The target is an OB-fold nucleic acid binding domain-containing protein from unclassified Bdellovibrionales, possibly one domain of it: MKASKLNVVTGILSPISWNTNNEVVEYSVYTDKDEDILLKGKNLDSNFRFFKNQKVKVSGNFLSSSSDLRVFQASRIEKSDDTV

The starting binder is a nanobody: DVQLVESGGGLVQPGGSLRLSCAASGRTFGLLLSGWFRQAPGKEREFVVAIFNDGRTYDAVSLEGRFTISRDNAKNTVYLQINSLRPEDTAVYYCASGELEILPDGTQRLIKTYWGQGTLVTVSS

Here is the predicted structure of the unmutated complex.
């Protein structure tokens, strides 16, 4: 409660779902282990569009989910340096 | 299981053109999104272009329209036409295909990505 214990996931911010009008509605972080981690975070829609297809560092927490994908509640997204 | 096989890579001169192919085989039901990525030596893999089964396309803005994706759904094959090749386009090019599930509201969500082995494109004078 006093200290936030945020996880960090790094990878390419990628569209992962599309509605019937072919608009992107969900994003993932695609990691170097070939995994899509589904992102939640409604207040981050503009950040998702801005960082689309870029390497990002996402801070947040994993959620329990019954889906095939791990789900990550994003709190912050920032561009990651891809030169290393 | 799904297998993707790229072909068409090779050595080309600057200014030239090349067409890459990616044939999908195996359990291809639900592969509604396909695309190309590339990885230059020492760099992270980067997105190039993608196409949905209905023909809509997305491309990386930085590629200035030199990369055109198309698909032949009857052959489960996706093509990448690369024009006006430059030395900086030298990379291993990877085909990828996405298996989508359809959610109750009609939304399509990517649940699995399949990757090809890569094909090397070398651009040198």
């Amino acid at each position: 409660m006093k200290a936030s214990k945020l996880n960090v996931v790094t990878g390419i911010l990628s569209p992962i779902s599309w509605n019937t009008n072919n608009e992107v509605v969900e994003y993932s972080v695609y990691t170097d282990k070939d995994e899509d981690i589904l992102l939640k975070g409604k207040n981050l829609d503009s950040n998702f569009r801005f960082f689309k297809n870029q390497k990002v560092k996402v801070s947040g927490n994993f959620l329990s989910s019954s889906s095939d994908l791990r789900v990550f509640q994003a709190s912050r997204i920032e561009k990651s340096d891809d030169t290393v | 299981d799904v297998q993707l096989v790229e072909s068409g890579g090779g050595l080309v001169q600057p200014g030239g053109s090349l067409r890459l192919s990616c044939a999908a085989s195996g359990r291809t039901f639900g592969l509604l999104l396909s695309g190309w990525f590339r990885q230059a030596p020492g760099k992270e893999r980067e997105f190039v272009v993608a196409i949905f089964n209905d023909g809509r396309t997305y491309d990386a803005v930085s590629l200035e329209g030199r990369f055109t994706i198309s698909r032949d759904n009857a052959k489960n094959t996706v093509y990448l036409q690369i024009n006006s090749l430059r030395p900086e386009d030298t990379a291993v090019y990877y085909c990828a295909s996405g298996e989508l599930e359809i959610l109750p509201d009609g939304t399509q969500r990517l649940i699995k990505t399949y990757w090809g082995q890569g094909t090397l494109v070398t651009v040198s004078s």

Numbering is sequential along each chain, not an antibody scheme. The site centres on the target strand from Ile16 to Trp18, which pairs with the CDR3 backbone at Gln108 and Leu110. Binder Leu33 and Phe52 rest against target Trp18, and binder Arg56 hydrogen-bonds to target Asn22. Binder Glu44, Arg45 and Arg109 form salt bridges with target Lys55, Asp34 and Glu26, respectively, while framework Trp115 meets target Tyr30.

Nothing here is measured in the lab: structures and outcomes alike are computed predictions.

## Candidate 1: positions 106 and 113

Asparagine in place of Gly106 and leucine in place of Thr113 give a binder predicted to be looser than the start. Both CDR3 positions are peripheral, and they lose faint contacts with target Trp18 and Asp36. New contacts around the target's Asn19–Asn22 loop apparently do not compensate, and binder Trp115 loses its hydrogen bond to target Tyr30.

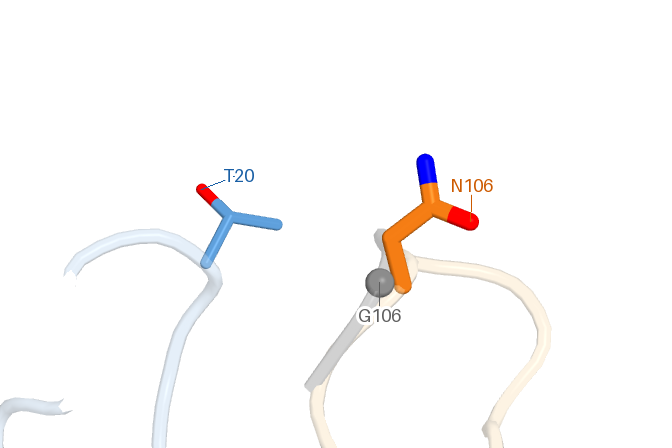
Asparagine (orange) in place of Gly106 (gray), with target Thr20 (blue). Only one of the repeated predictions is pictured each time, with dashes for its possible hydrogen bonds; a bond that most other predictions lack is treated as absent in the text.

## Candidate 2: positions 56, 100 and 108

With alanine in place of Arg56, phenylalanine in place of Leu100 and methionine in place of Gln108, the nanobody is expected to bind less tightly. The methionine adds packing against target Trp18, but alanine gives up the hold on target Asn22. The binder also shifts, breaking its salt bridge to target Lys55, and these losses may outweigh the gain.

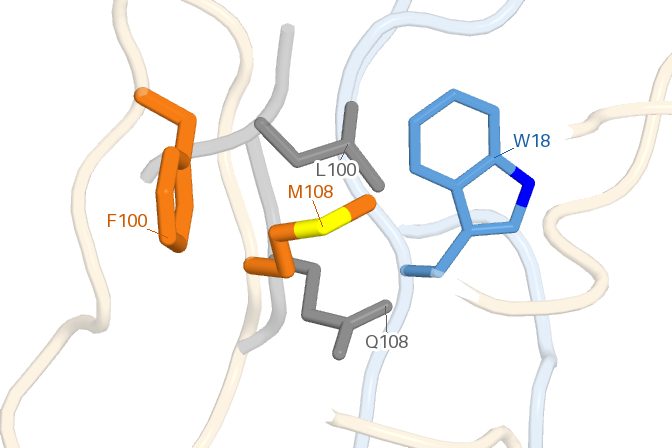
Methionine in place of Gln108 and phenylalanine in place of Leu100, with target Trp18.

## Candidate 3: positions 107 and 109

Next come tyrosine in place of Thr107 and tryptophan in place of Arg109, and the prediction is sharply reduced binding. No reliable docking emerges, so there are no new contacts to read. Tryptophan cannot reproduce the arginine's salt bridge to target Glu26, and two large rings may crowd the strand pairing.

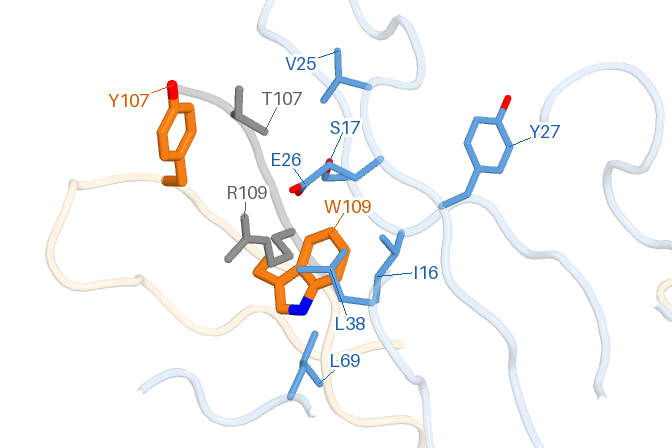
Tryptophan in place of Arg109 and tyrosine in place of Thr107, overlaid on the earlier pose, with target Ser17, Val25 and Glu26.

## Candidate 4: position 110

Lysine in place of Leu110 gives a binder predicted to be tighter than the start. Like leucine, it pairs its backbone with target Ile16 and lies against that residue, but its amine also reaches target Asp36. The added salt bridge probably explains the gain, and this becomes the current lead.

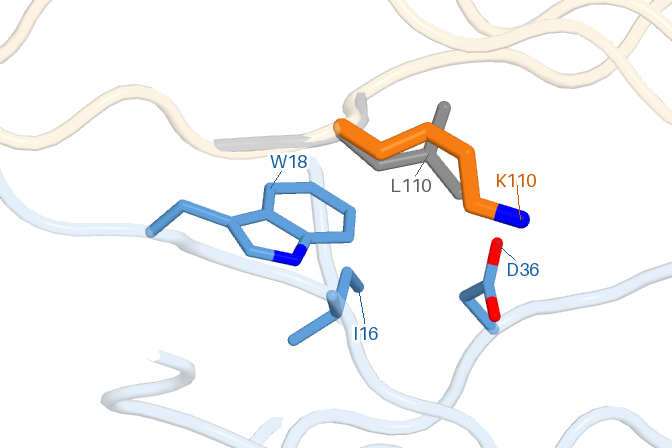
Lysine in place of Leu110, with target Ile16, Trp18 and Asp36.

## Candidate 5: positions 52, 54 and 108

With leucine in place of Phe52, asparagine in place of Asp54 and isoleucine in place of Gln108, binding is expected to be much weaker. Leucine still touches target Trp18, isoleucine keeps the backbone bond to it, and asparagine brushes target Asn22. The contacts do not explain so large a drop.

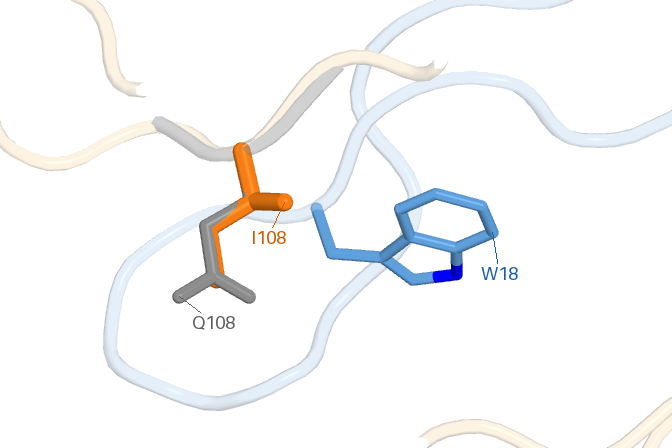
Isoleucine in place of Gln108, with target Trp18.

## Candidate 6: positions 108 and 110

For tryptophan in place of Gln108 and phenylalanine in place of Lys110, the prediction is reduced binding. The new indole spreads over target Trp18, Asn19 and Asn22, but phenylalanine forfeits the packing against target Ile16 and the bridge to Asp36. The binder moves, and its Leu33, Phe52 and Arg56 lose their packing, perhaps displaced by the indole.

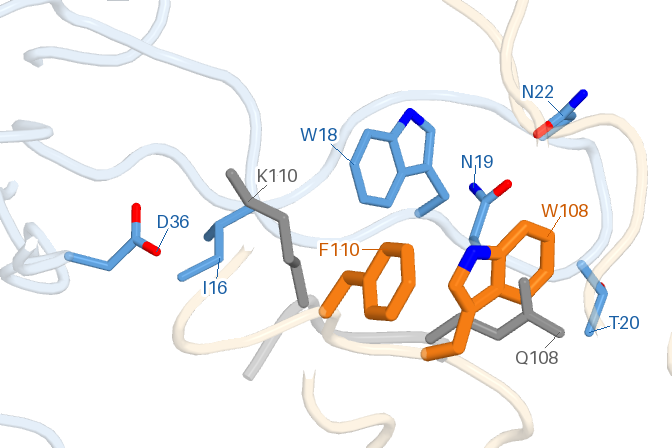
Tryptophan in place of Gln108 and phenylalanine in place of Lys110, with target Ile16, Trp18, Asn22 and Asp36.

## Candidate 7: position 108

Arginine in place of Gln108 is modelled as far looser than the current lead. Glutamine pairs its backbone with target Trp18, whereas this variant cannot be placed with confidence, leaving the cause unclear.

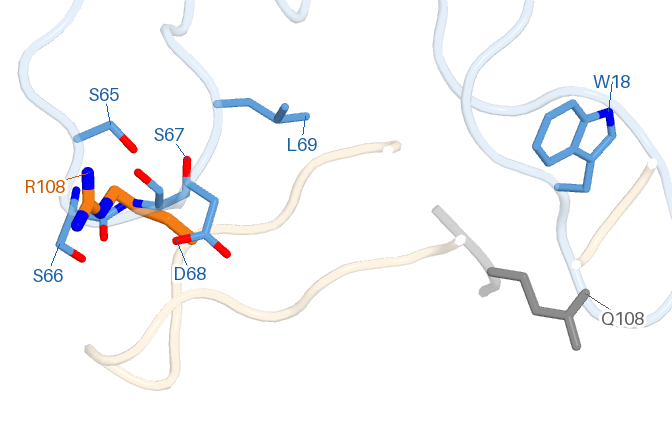
Arginine in place of Gln108, overlaid on the earlier pose, with target Trp18 and Ser65 to Leu69.

## Candidate 8: positions 56 and 58

With histidine in place of Arg56 and isoleucine in place of Tyr58, the nanobody is expected to bind more tightly. In the current lead, arginine only leans on target Asn22; histidine does so and adds a hydrogen bond. Tyrosine merely grazes target Pro15, whereas isoleucine joins the hydrophobic cluster around target Trp18. Either CDR2 replacement could be responsible, and both are carried forward.

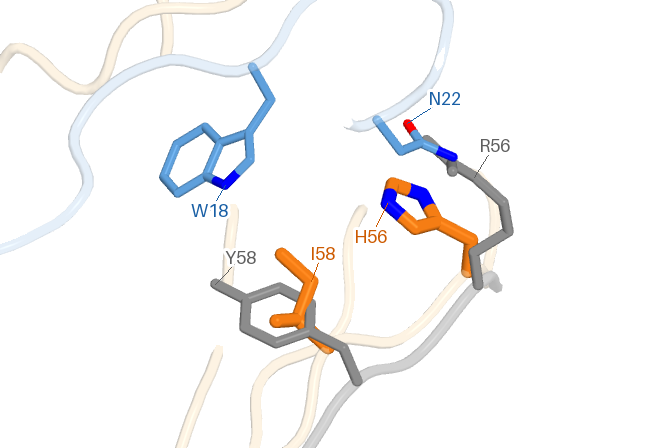
Histidine in place of Arg56 and isoleucine in place of Tyr58, with the old binder overlaid on the new pose beside target Trp18 and Asn22.

## Candidate 9: positions 53, 101 and 108

Next come aspartate in place of Asn53 and arginine in place of both Glu101 and Gln108, and the prediction is enhanced binding. At binder position 101, a likely repulsion from target Asp68 becomes a salt bridge. Binder Arg108 keeps the strand pairing and adds hydrogen bonds to target Asn22 and the Asn19 backbone. Position 53 has no stable contact before or after. All three enter the current lead.

The same Arg108 fares badly in candidate 7, so its value seems to depend on its surroundings. Possibly the removal of binder Arg56 eases crowding of positive charge near target Asn22.

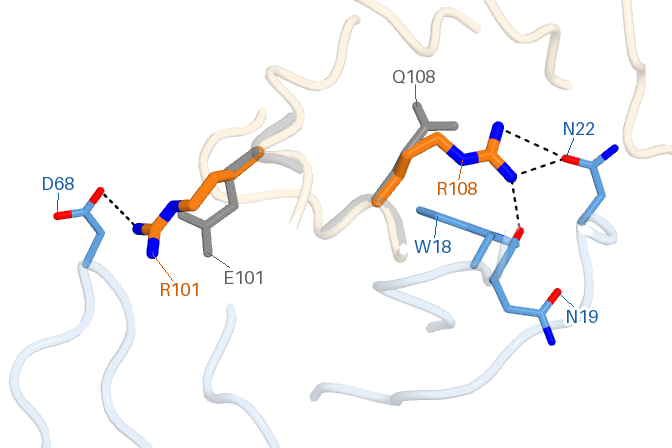
Arginine in place of Gln108 and of Glu101, with target Trp18, Asn19, Asn22 and Asp68.

## Candidate 10: position 108

Leucine in place of Arg108 gives a binder predicted to be far looser than the current lead. It finds no dependable binding mode. Leucine's side chain cannot hydrogen-bond to target Asn19 or Asn22, which suggests that those bonds matter in this background.

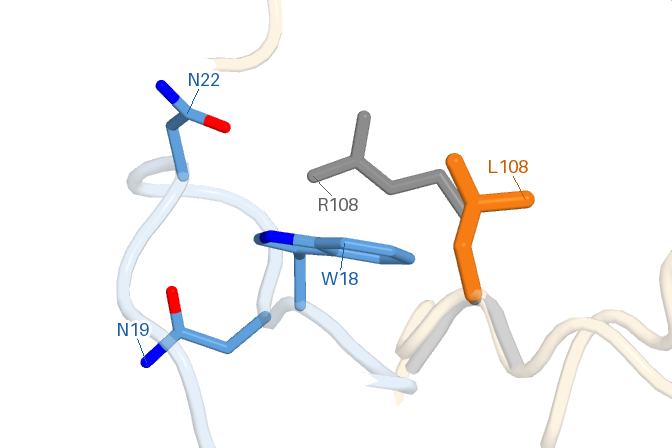
Leucine in place of Arg108, with target Trp18, Asn19 and Asn22.

## Candidate 11: position 110

With arginine in place of Lys110, the nanobody is expected to bind about as tightly. Arginine preserves the contacts with target Ile16 and Asp36, and an extra hydrogen bond to the target's Pro15 backbone brings no evident benefit. Either long cation seems to serve, and lysine stays.

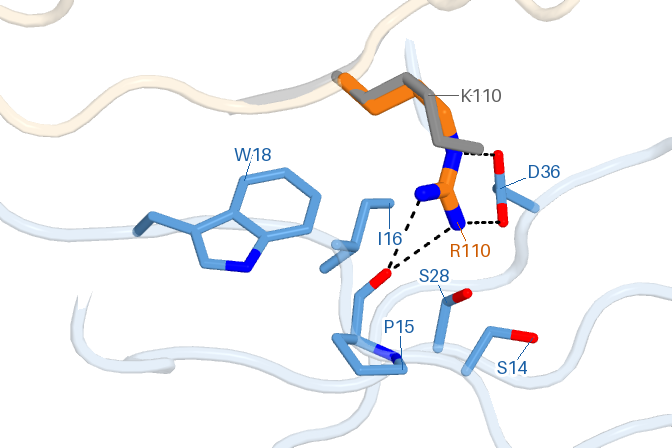
Arginine in place of Lys110, with target Pro15, Ile16 and Asp36.

## Candidate 12: positions 56 and 58

For tyrosine in place of His56 and phenylalanine in place of Ile58, the prediction is essentially unchanged binding. The new rings sit against target Asn22 and Trp18 as their predecessors do, suggesting some tolerance of size here. The current lead stands.

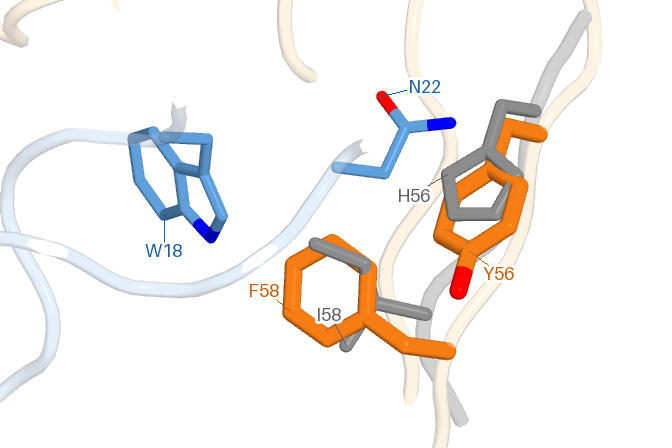
Tyrosine in place of His56 and phenylalanine in place of Ile58, with target Trp18 and Asn22.

## Candidate 13: positions 53, 56 and 108

Asparagine in place of Asp53, arginine in place of His56 and leucine in place of Arg108 give a binder modelled as looser than the current lead. Leucine keeps the backbone bond to target Trp18 but loses those to Asn19 and Asn22. Binder Arg56 only skims that loop, and position 53 remains out of steady contact. A weaker grip on the loop is the likely cause.

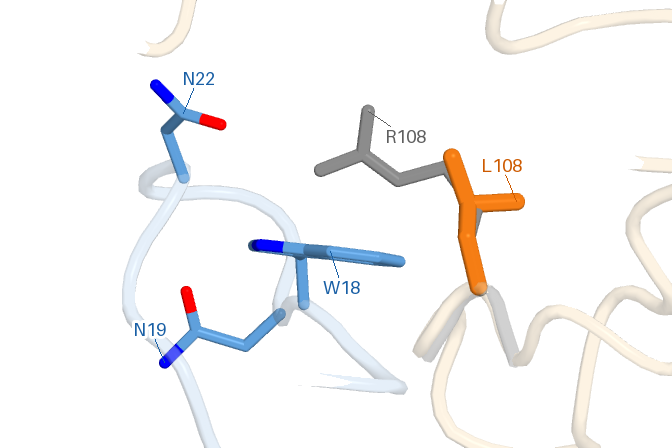
Leucine in place of Arg108, with target Trp18, Asn19 and Asn22.

## Candidate 14: positions 100, 107 and 113

With phenylalanine in place of Leu100, valine in place of Thr107 and asparagine in place of Thr113, binding is expected to be much weaker. Yet all three firm up glancing contacts: phenylalanine with target Trp18, valine with target Asn19 and Val25, and asparagine with target Asp36. The salt bridge from binder Glu44 to target Lys55 disappears, but the contacts otherwise offer little explanation.

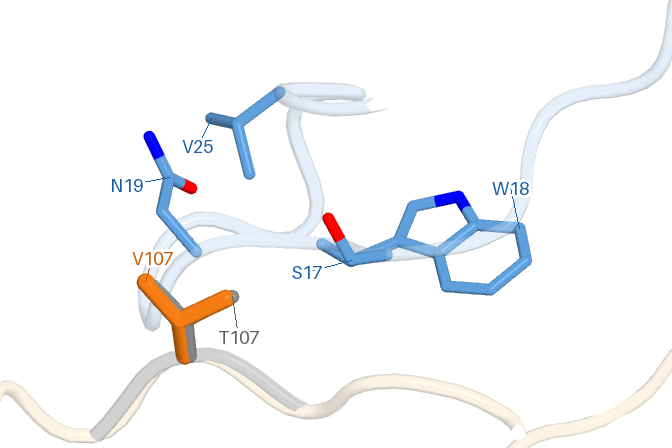
Valine in place of Thr107, with target Ser17, Trp18, Asn19 and Val25.

## Candidate 15: positions 52, 58 and 110

For isoleucine in place of Phe52, methionine in place of Ile58 and phenylalanine in place of Lys110, the prediction is greatly reduced binding. Binder positions 33, 52 and 58 all leave target Trp18, and the bridges to target Asp36 and Lys55 break. The nanobody shifts to present framework residues to Trp18 and Asn22, apparently a poor substitute.

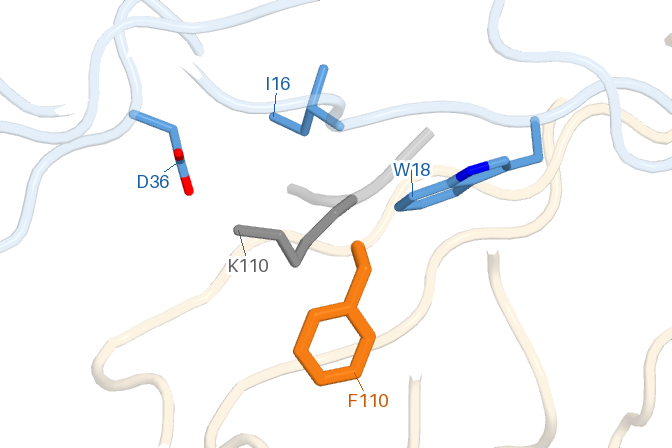
Phenylalanine in place of Lys110, with target Ile16, Trp18 and Asp36.

## Candidate 16: positions 106 and 113

Alanine in place of Gly106 and isoleucine in place of Thr113 give a binder predicted to be far looser than the current lead. The original residues hardly touch the target and the variant has no trustworthy pose, so contacts cannot explain this. As in candidate 1, the glycine or threonine may be needed to shape CDR3.

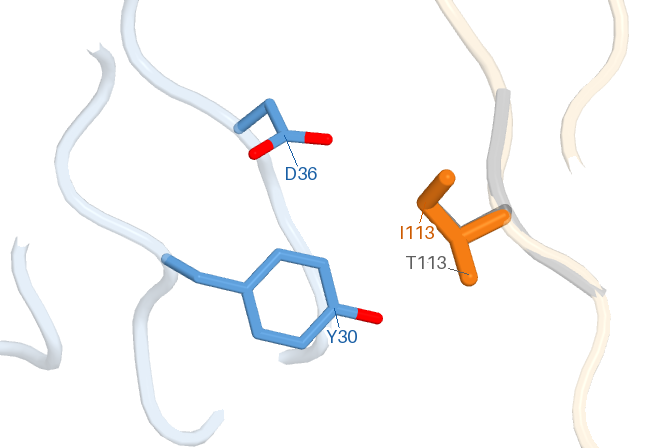
Isoleucine in place of Thr113, overlaid on the earlier pose, with target Tyr30 and Asp36.

## What this target wants

The best design is candidate 9, predicted to bind far better than the start. It carries Asp53, His56, Ile58, Arg101, Arg108 and Lys110: DVQLVESGGGLVQPGGSLRLSCAASGRTFGLLLSGWFRQAPGKEREFVVAIFDDGHTIDAVSLEGRFTISRDNAKNTVYLQINSLRPEDTAVYYCASGELRILPDGTRRKIKTYWGQGTLVTVSS

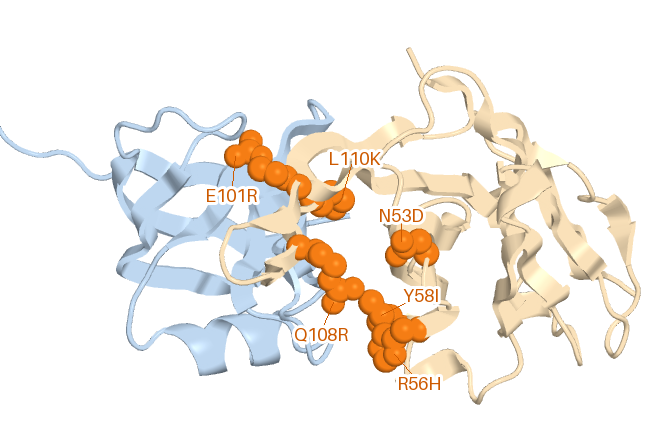
The final complex, with the target pale blue, the binder pale orange and side chains that differ from the start as orange spheres.

The predictions favor a CDR3 backbone paired with target Ile16 and Trp18, with hydrophobic side chains around Trp18 from binder Leu33, Phe52 and isoleucine or phenylalanine at 58. They favor positive charges facing the target's acids: lysine or arginine at 110 for Asp36, which has the cleanest support, Arg109 for Glu26 and Arg101 for Asp68. At target Asn22, they favor binder Arg108 accompanied by histidine or tyrosine at 56. Framework Glu44 and Trp115 complete the interface at target Lys55 and Tyr30.

The predictions argue against hydrophobic residues at binder positions 108 to 110, and against disturbing Phe52, Leu100, Gly106, Thr107 or Thr113, though most of that evidence comes from combined replacements. Extra packing does not appear to pay when it costs a salt bridge or moves the binder out of position.